# Reading a minibinder's interface with a Bacillaceae cysteine hydrolase

The starting design is an 83-residue minibinder that lays two helices against its target, a YiiX/YebB-like N1pC/P60 family cysteine hydrolase from Bacillaceae. The structures and binding effects described here all come from computation, and none is an experimental measurement.

Target sequence: MKILGNSHLQKADIILVKGAYLIDTGIKLITHSQFSHVALVSNPDTMEIIEATPMGVIRNSINQYTGYTSVFRLKTLTTGQAANIVKYAEQQLGKPYDFGEIVHQFLRYIFHVPDNHVEKTRFICSTLVNAAYLSERIKLTKQNLPSPEDIYESTLLTKVADI

Starting binder sequence: MDPRERLRRTLIGLGRFAYRIGVHFVQQARRRYRIFQREVRAAGGRVPPETIRQMQYNLREALAFAAWLFRVSGALLRAAARL

Predicted complex (target, then binder):
Amino acid sequence: MKILGNSHLQKADIILVKGAYLIDTGIKLITHSQFSHVALVSNPDTMEIIEATPMGVIRNSINQYTGYTSVFRLKTLTTGQAANIVKYAEQQLGKPYDFGEIVHQFLRYIFHVPDNHVEKTRFICSTLVNAAYLSERIKLTKQNLPSPEDIYESTLLTKVADI
Amino acid sequence: MDPRERLRRTLIGLGRFAYRIGVHFVQQARRRYRIFQREVRAAGGRVPPETIRQMQYNLREALAFAAWLFRVSGALLRAAARL
Repeated sequence: MKILGNSHLQKADIILVKGAYLIDTGIKLITHSQFSHVALVSNPDTMEIIEATPMGVIRNSINQYTGYTSVFRLKTLTTGQAANIVKYAEQQLGKPYDFGEIVHQFLRYIFHVPDNHVEKTRFICSTLVNAAYLSERIKLTKQNLPSPEDIYESTLLTKVADI
Repeated sequence: MDPRERLRRTLIGLGRFAYRIGVHFVQQARRRYRIFQREVRAAGGRVPPETIRQMQYNLREALAFAAWLFRVSGALLRAAARL
């Protein structure tokens, strides 16, 4: 496991992961994206992240990722905004994964099915991060229900590290 | 290639993909649930009962989705076999 060191992370940084998460092979082929998972840095000092997984929204460590991992940042965030973004994600801990949105993402890319109403009680990896930023009125993407690729393509984010 | 054969291969591919995703969901959910059980034991069982119930619910939801994926996979493979 590669370790980034906590001096490279800031609260609310967005982690994009290439690799072995559930959306990986099919969505990557459809979207031509190298990234299949997204997480939010909650405590940079301990390398802690918050992520939506099939077991729901959980805390985890960035060190558990074994695939190519990139750190992205909205450089204009104030300390207060970053704290509120993380607080929003912390309030979602335990909430269930949105398996229906996995199906919707598949339909969106293959059959061009339009966006549906946003559901805030369930999340996939990318919609959790998107919702956390929206809680501070920051719209990262044009999509209401973004994929990991949509997050990667955000013009508001700057890549600040690779792992 | 014959359009019927192209459709048949597409259905097989989608069926196999659905199956792989279902297996992956089961494996990830079971792995994470085992980690959660260890965390509960390490805390001496001092975890709010609601937190335990939520994780049990999340596990059941993940397994139910995987079961649905396995049914979709079976249907796709049967459709391919009819071509």

On the binder's first helix, L14 and F17 lie against target F106, H24 and Q28 meet target L22, and F25 touches target Y97 and F99. Farther along, A29, R32 and Y33 gather around M55 in a target loop. The second helix meets that same methionine and also reaches target G94, P96, F99, V103 and R122.

Each trial makes one replacement in the parent, meaning the best design so far, and is judged against it.

## Around target M55 and R122

Trial 1. Binder N58, on the second helix, hydrogen-bonds to the backbone of target M55 and G94 and rests against target M55 and P96. What happens when N58Y puts a tyrosine there?

Prediction: The modelled interaction gets much weaker, and the binder cannot be placed reliably. Asparagine's short amide suits hydrogen bonding to a nearby backbone, and a bulky ring probably cannot fit the same space or make the same bonds. The parent keeps N58.

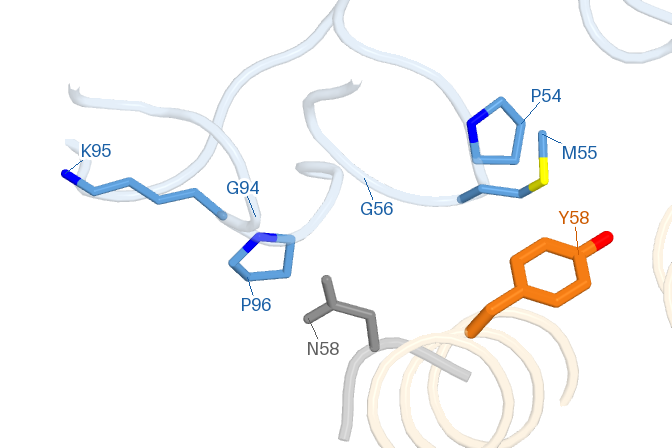
Close-up of N58Y, with the old side chain in gray, the new one in orange, and target residues including M55, G94 and P96 in blue. Each close-up shows one of several predicted models, with close polar atoms joined by dashes; the text goes by what most predictions agree on, which may be fewer bonds.

Trial 2. Next door, binder Y57 forms a hydrogen bond with target R122. How does Y57W, an exchange of one aromatic side chain for another, fare?

Prediction: Predicted affinity is lower, and no dependable binding arrangement emerges. Tyrosine's hydroxyl can accept a hydrogen bond from arginine, whereas tryptophan's ring NH is a donor. That difference, perhaps with the extra bulk, may explain the loss. Y57 stays.

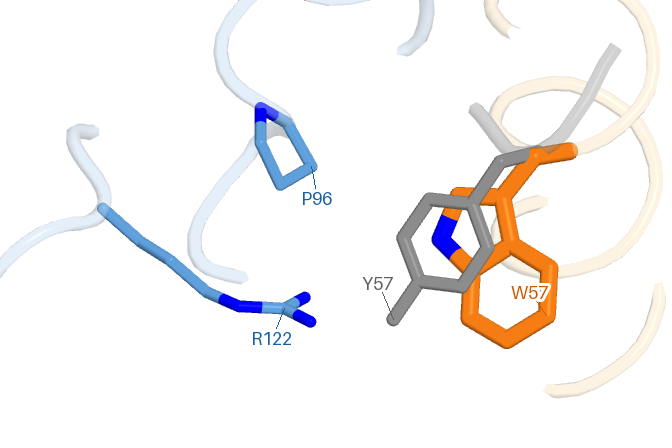
The Y57W replacement beside target P96 and R122.

Trial 3. On the first helix, binder Y33 leans against target M55. What does Y33K do to the complex?

Prediction: It is predicted to destabilize the complex severely, leaving the binder's position uncertain. An aromatic ring offers methionine a broad, polarizable face, which a flexible, charged lysine probably cannot supply. Y33 is retained.

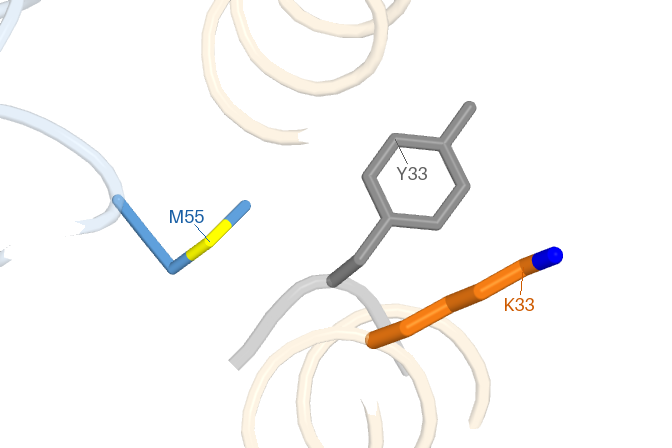
The Y33K replacement with target M55.

Trial 4. Binder Q28, also on the first helix, touches target L22. What follows when Q28H exchanges its amide for an imidazole ring?

Prediction: The modelled interaction gets stronger. H28 hydrogen-bonds to target T53 and nestles against target T53, P54 and M55. The flat ring plausibly covers this loop better than a flexible glutamine does, though this trial cannot separate packing from hydrogen bonding. Q28H is carried forward in the new parent.

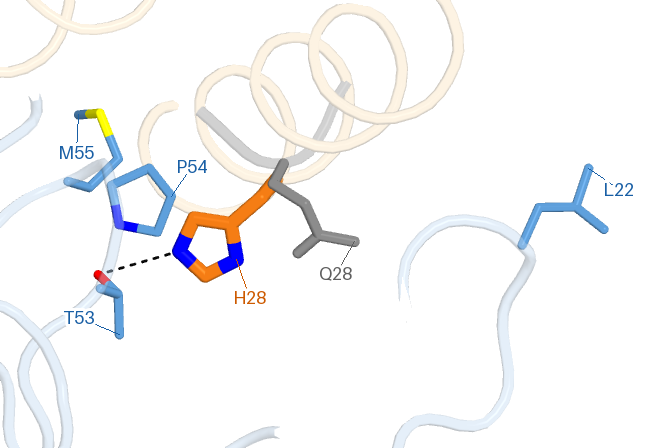
The Q28H replacement among target L22, T53, P54 and M55.

## Near target F99 and I23

Trial 5. Binder A62, on the second helix, makes only glancing contact with target P54 and F99. How does the larger side chain of A62Y affect the fit?

Prediction: The variant is strongly disfavored by the calculation. The binder sits differently, and Y62 finds no consistent partner on the target. Light contact need not mean spare room: alanine's small size probably lets this helix approach closely. A62 remains.

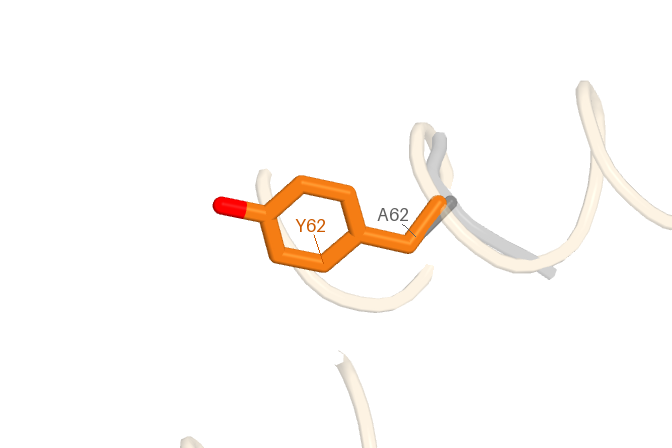
The A62Y replacement with the two binders superimposed and no target residues drawn.

Trial 6. In the parent, I21 on the binder's first helix lies against target I23. What comes of I21T, which keeps a branched side chain but makes it smaller and more polar?

Prediction: Predicted affinity is about the same. T21 only grazes target L22, suggesting that the isoleucine's nonpolar contact contributes little in this parent. With no clear gain, I21 is kept.

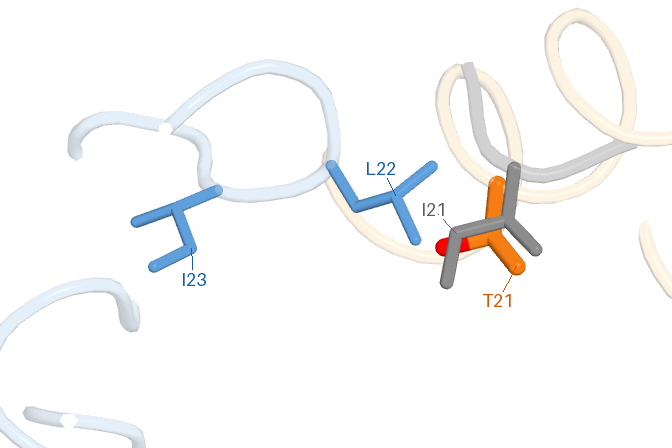
The I21T replacement next to target L22 and I23.

## Along the binder's two helices

Trial 7. Binder E61, within the second helix, forms a salt bridge with target R122. What is the effect of E61P?

Prediction: The variant is expected to be a far weaker binder, and its placement is unresolved. Proline removes the negative charge, and it also lacks the backbone NH that a helix uses for hydrogen bonding. Either could matter, so the loss cannot be assigned to the salt bridge alone. E61 stays.

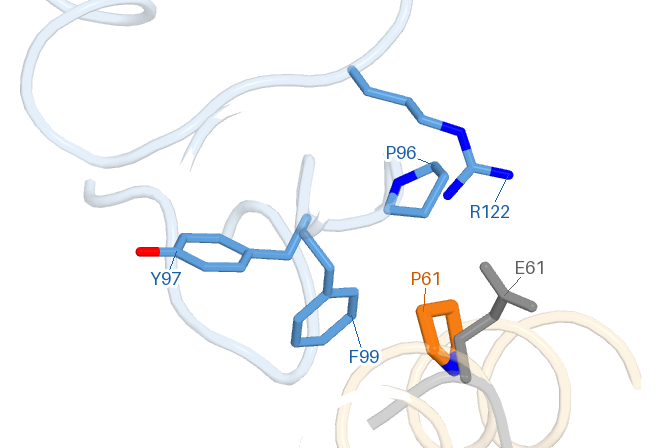
The E61P variant overlaid on the parent's pose, with target P96, Y97, F99 and R122.

Trial 8. In the current parent, F17 on the binder's first helix rests on target G26 and I30. How does the complex respond to F17P?

Prediction: Predicted affinity is much lower. The binder adopts another orientation, in which P17 has no lasting contact with the target. Loss of the broad ring and distortion of the helix are both plausible causes. The parent keeps F17.

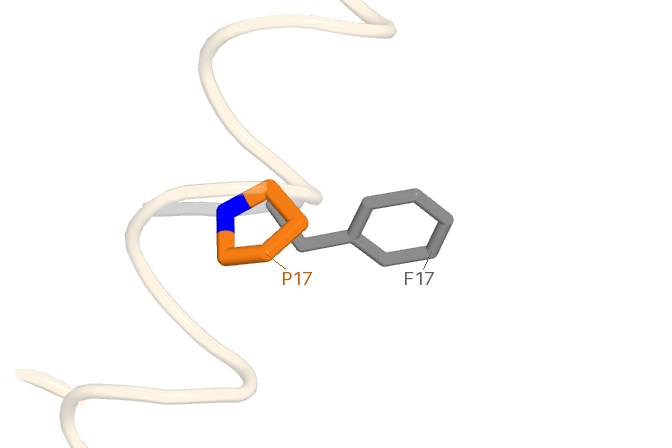
The F17P replacement in an overlay of the two binders, with no target residues drawn.

Trial 9. Binder N58 still links the backbones of target M55 and G94 while touching target P96. What about N58I, a nonpolar replacement closer to asparagine's size than tyrosine is?

Prediction: The modelled interaction gets weaker. The binder shifts, and I58 holds no persistent target contact. Since both tyrosine and isoleucine lose ground, the position appears to need a compact side chain with amide-like hydrogen bonding. N58 is retained.

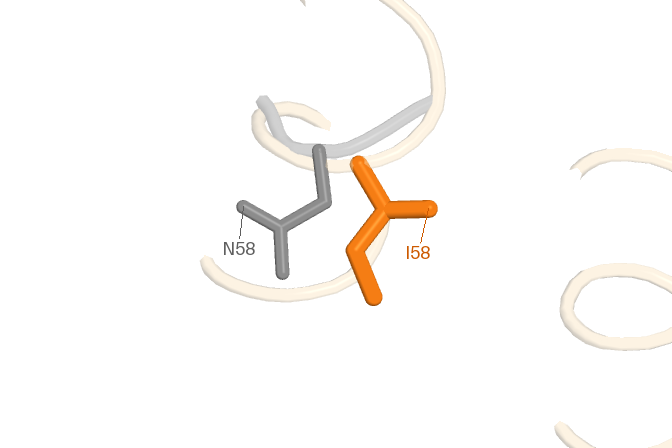
The N58I replacement with parent and variant superimposed, shown without target residues.

Trial 10. Binder F65, on the second helix, sits against target F99 and V103. Where does F65V, smaller but still hydrophobic, leave the design?

Prediction: It is disfavored by the calculation. The binder docks differently, with V65 making no sustained contact. Valine probably lacks the reach to cover this nonpolar patch, and it is also less comfortable in a helix. F65 remains.

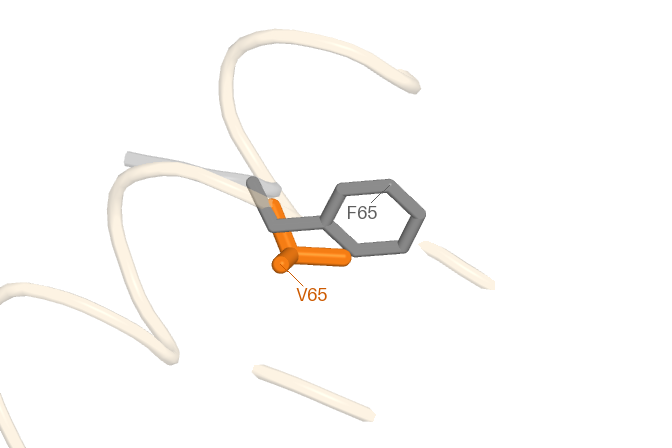
The F65V replacement in superimposed binders, with no target residues drawn.

## Facing target P54

Trial 11. Binder H28 lies along target T53, P54 and M55 and hydrogen-bonds to that threonine. Asparagine can form hydrogen bonds too, so what does H28N bring?

Prediction: The replacement is predicted to destabilize the complex greatly, and no trustworthy pose is found. Asparagine may be too short and offer too little surface to cover the loop. Both amides seen here rank below histidine, which points toward a role for the ring. H28 stays.

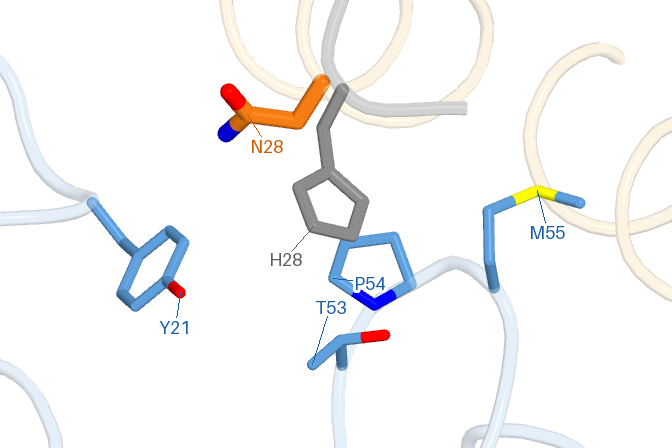
The H28N replacement with target Y21, T53, P54 and M55.

Trial 12. About one helical turn away, binder F25 contacts target I23, P54 and F99. What happens when F25I substitutes a smaller, branched hydrocarbon for its ring?

Prediction: Predicted affinity is much higher. I25 itself touches only target P54, but contacts change elsewhere. Binder F17 gains target T25, binder I21 gains target L22, and binder H24 gains target Y21. Meanwhile, binder F17 loses target I30 and binder W68 loses target V103.

A reasonable inference is that the smaller side chain lets the first helix settle more snugly against the target. A residue can give up contacts of its own and still improve the overall fit. F25I joins Q28H in the new parent.

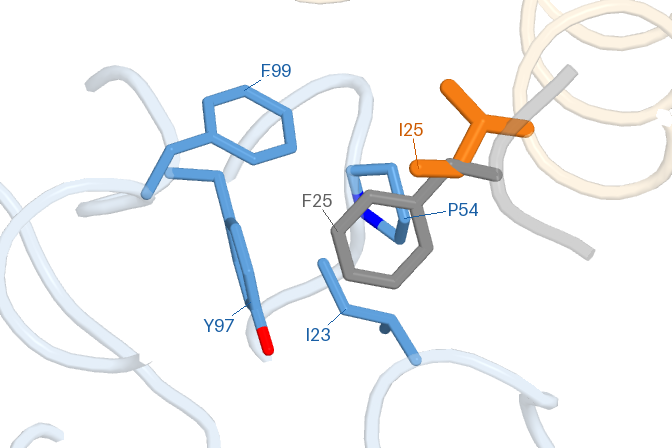
The F25I replacement among target I23, P54, Y97 and F99.

## Across the target's loops

Trial 13. Binder Q54, on the second helix, only brushes target G94 and P96. How does the nonpolar replacement Q54V compare?

Prediction: The variant is expected to be a weaker binder, even though V54 rests against target G94. The contacts do not explain this result, although valine's lower preference for helices might contribute. Q54 is kept.

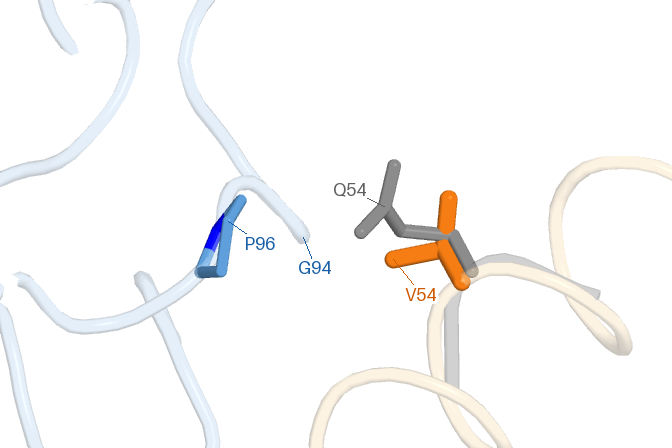
The Q54V replacement near target G94 and P96.

Trial 14. Binder H28 now touches target Y21 as well as T53, P54 and M55, and retains its hydrogen bond to target T53. What does H28F, with a ring that has no polar atoms, do here?

Prediction: The modelled interaction is essentially unchanged. F28 covers target T53, P54 and M55 without the hydrogen bond, and binder W68 regains contact with target V103. Taken with glutamine and asparagine, this suggests that an aromatic ring is the important feature, though other contacts may compensate for the missing bond. The parent retains H28.

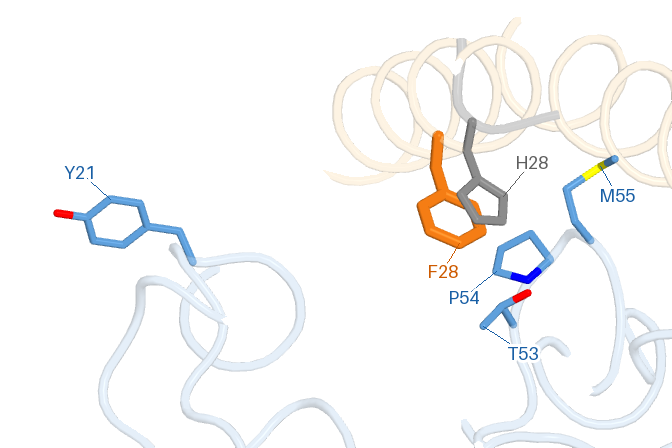
The H28F replacement beside target Y21, T53, P54 and M55.

Trial 15. Binder H24, on the first helix, lies against target Y21 and L22. What results when H24E introduces a negative charge?

Prediction: It is neither favored nor disfavored by the calculation. E24 keeps both contacts and adds a hydrogen bond to the backbone of target L22. The cost of drawing a carboxylate partly out of water may offset that bond. H24 remains.

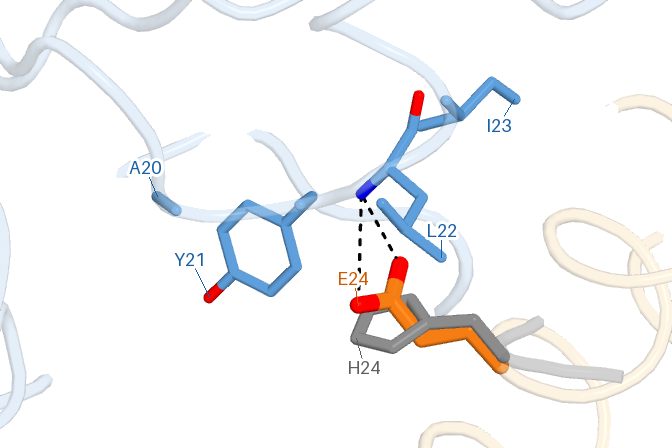
The H24E replacement with target A20, Y21, L22 and I23.

Trial 16. Binder L59, on the second helix, is among the side chains surrounding target M55. How does the more flexible methionine of L59M fare?

Prediction: Predicted affinity holds about level. M59 meets the same target methionine, and binder F17 picks up a contact with target L22. The two similarly sized nonpolar side chains seem to serve equally well, and L59 is kept.

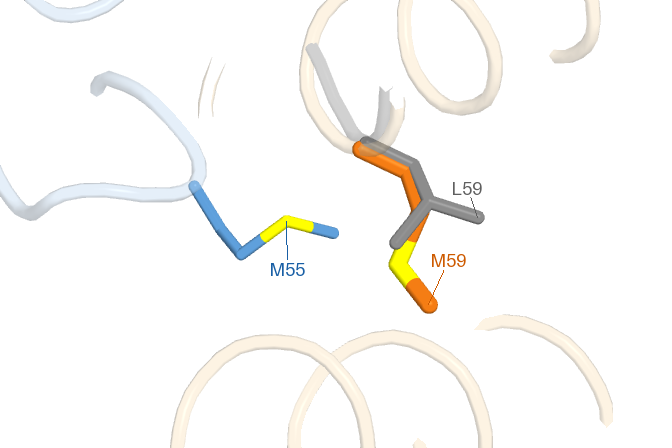
The L59M replacement next to target M55.

## The interface as a whole

The best design of the series carries Q28H and F25I, and it is expected to be a much stronger binder than the starting design.

Final binder sequence: MDPRERLRRTLIGLGRFAYRIGVHIVQHARRRYRIFQREVRAAGGRVPPETIRQMQYNLREALAFAAWLFRVSGALLRAAARL

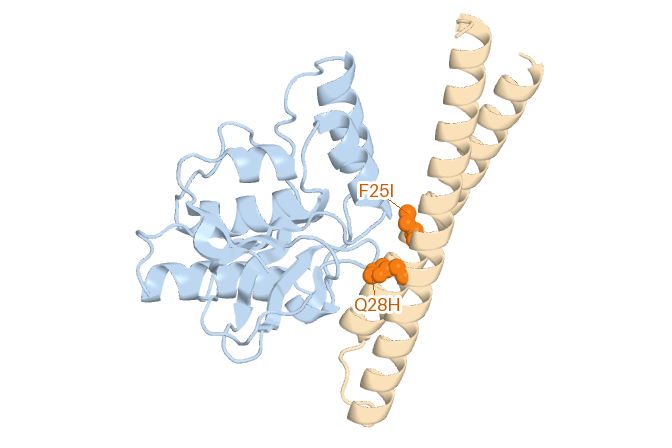
The whole final complex, with the target in pale blue, the binder in pale orange, and side chains that differ from the start as orange spheres.

The predictions favor a binder that encloses the target's T53 to M55 loop with both helices. On the first helix, that means an aromatic ring at position 28, either histidine or phenylalanine, and tyrosine at 33 against target M55. At binder position 25, isoleucine is much preferred to the bulkier phenylalanine, while F17 supplies a broad contact with target T25 and G26.

On the second helix, the predictions favor asparagine at 58 for bonding to the target backbone, with tyrosine at 57 and glutamate at 61 as partners for target R122. They also favor a small residue at 62 and a large nonpolar ring at 65, both near target F99. Binder positions 21, 24 and 59 look more forgiving, accepting threonine, glutamate and methionine respectively.

The changes to avoid, by these calculations, are proline at helical positions 17 and 61, added bulk at 62, valine at 54 or 65, tryptophan at 57, loss of the amide at 58, and a nonaromatic polar side chain in place of the ring at 28 or 33.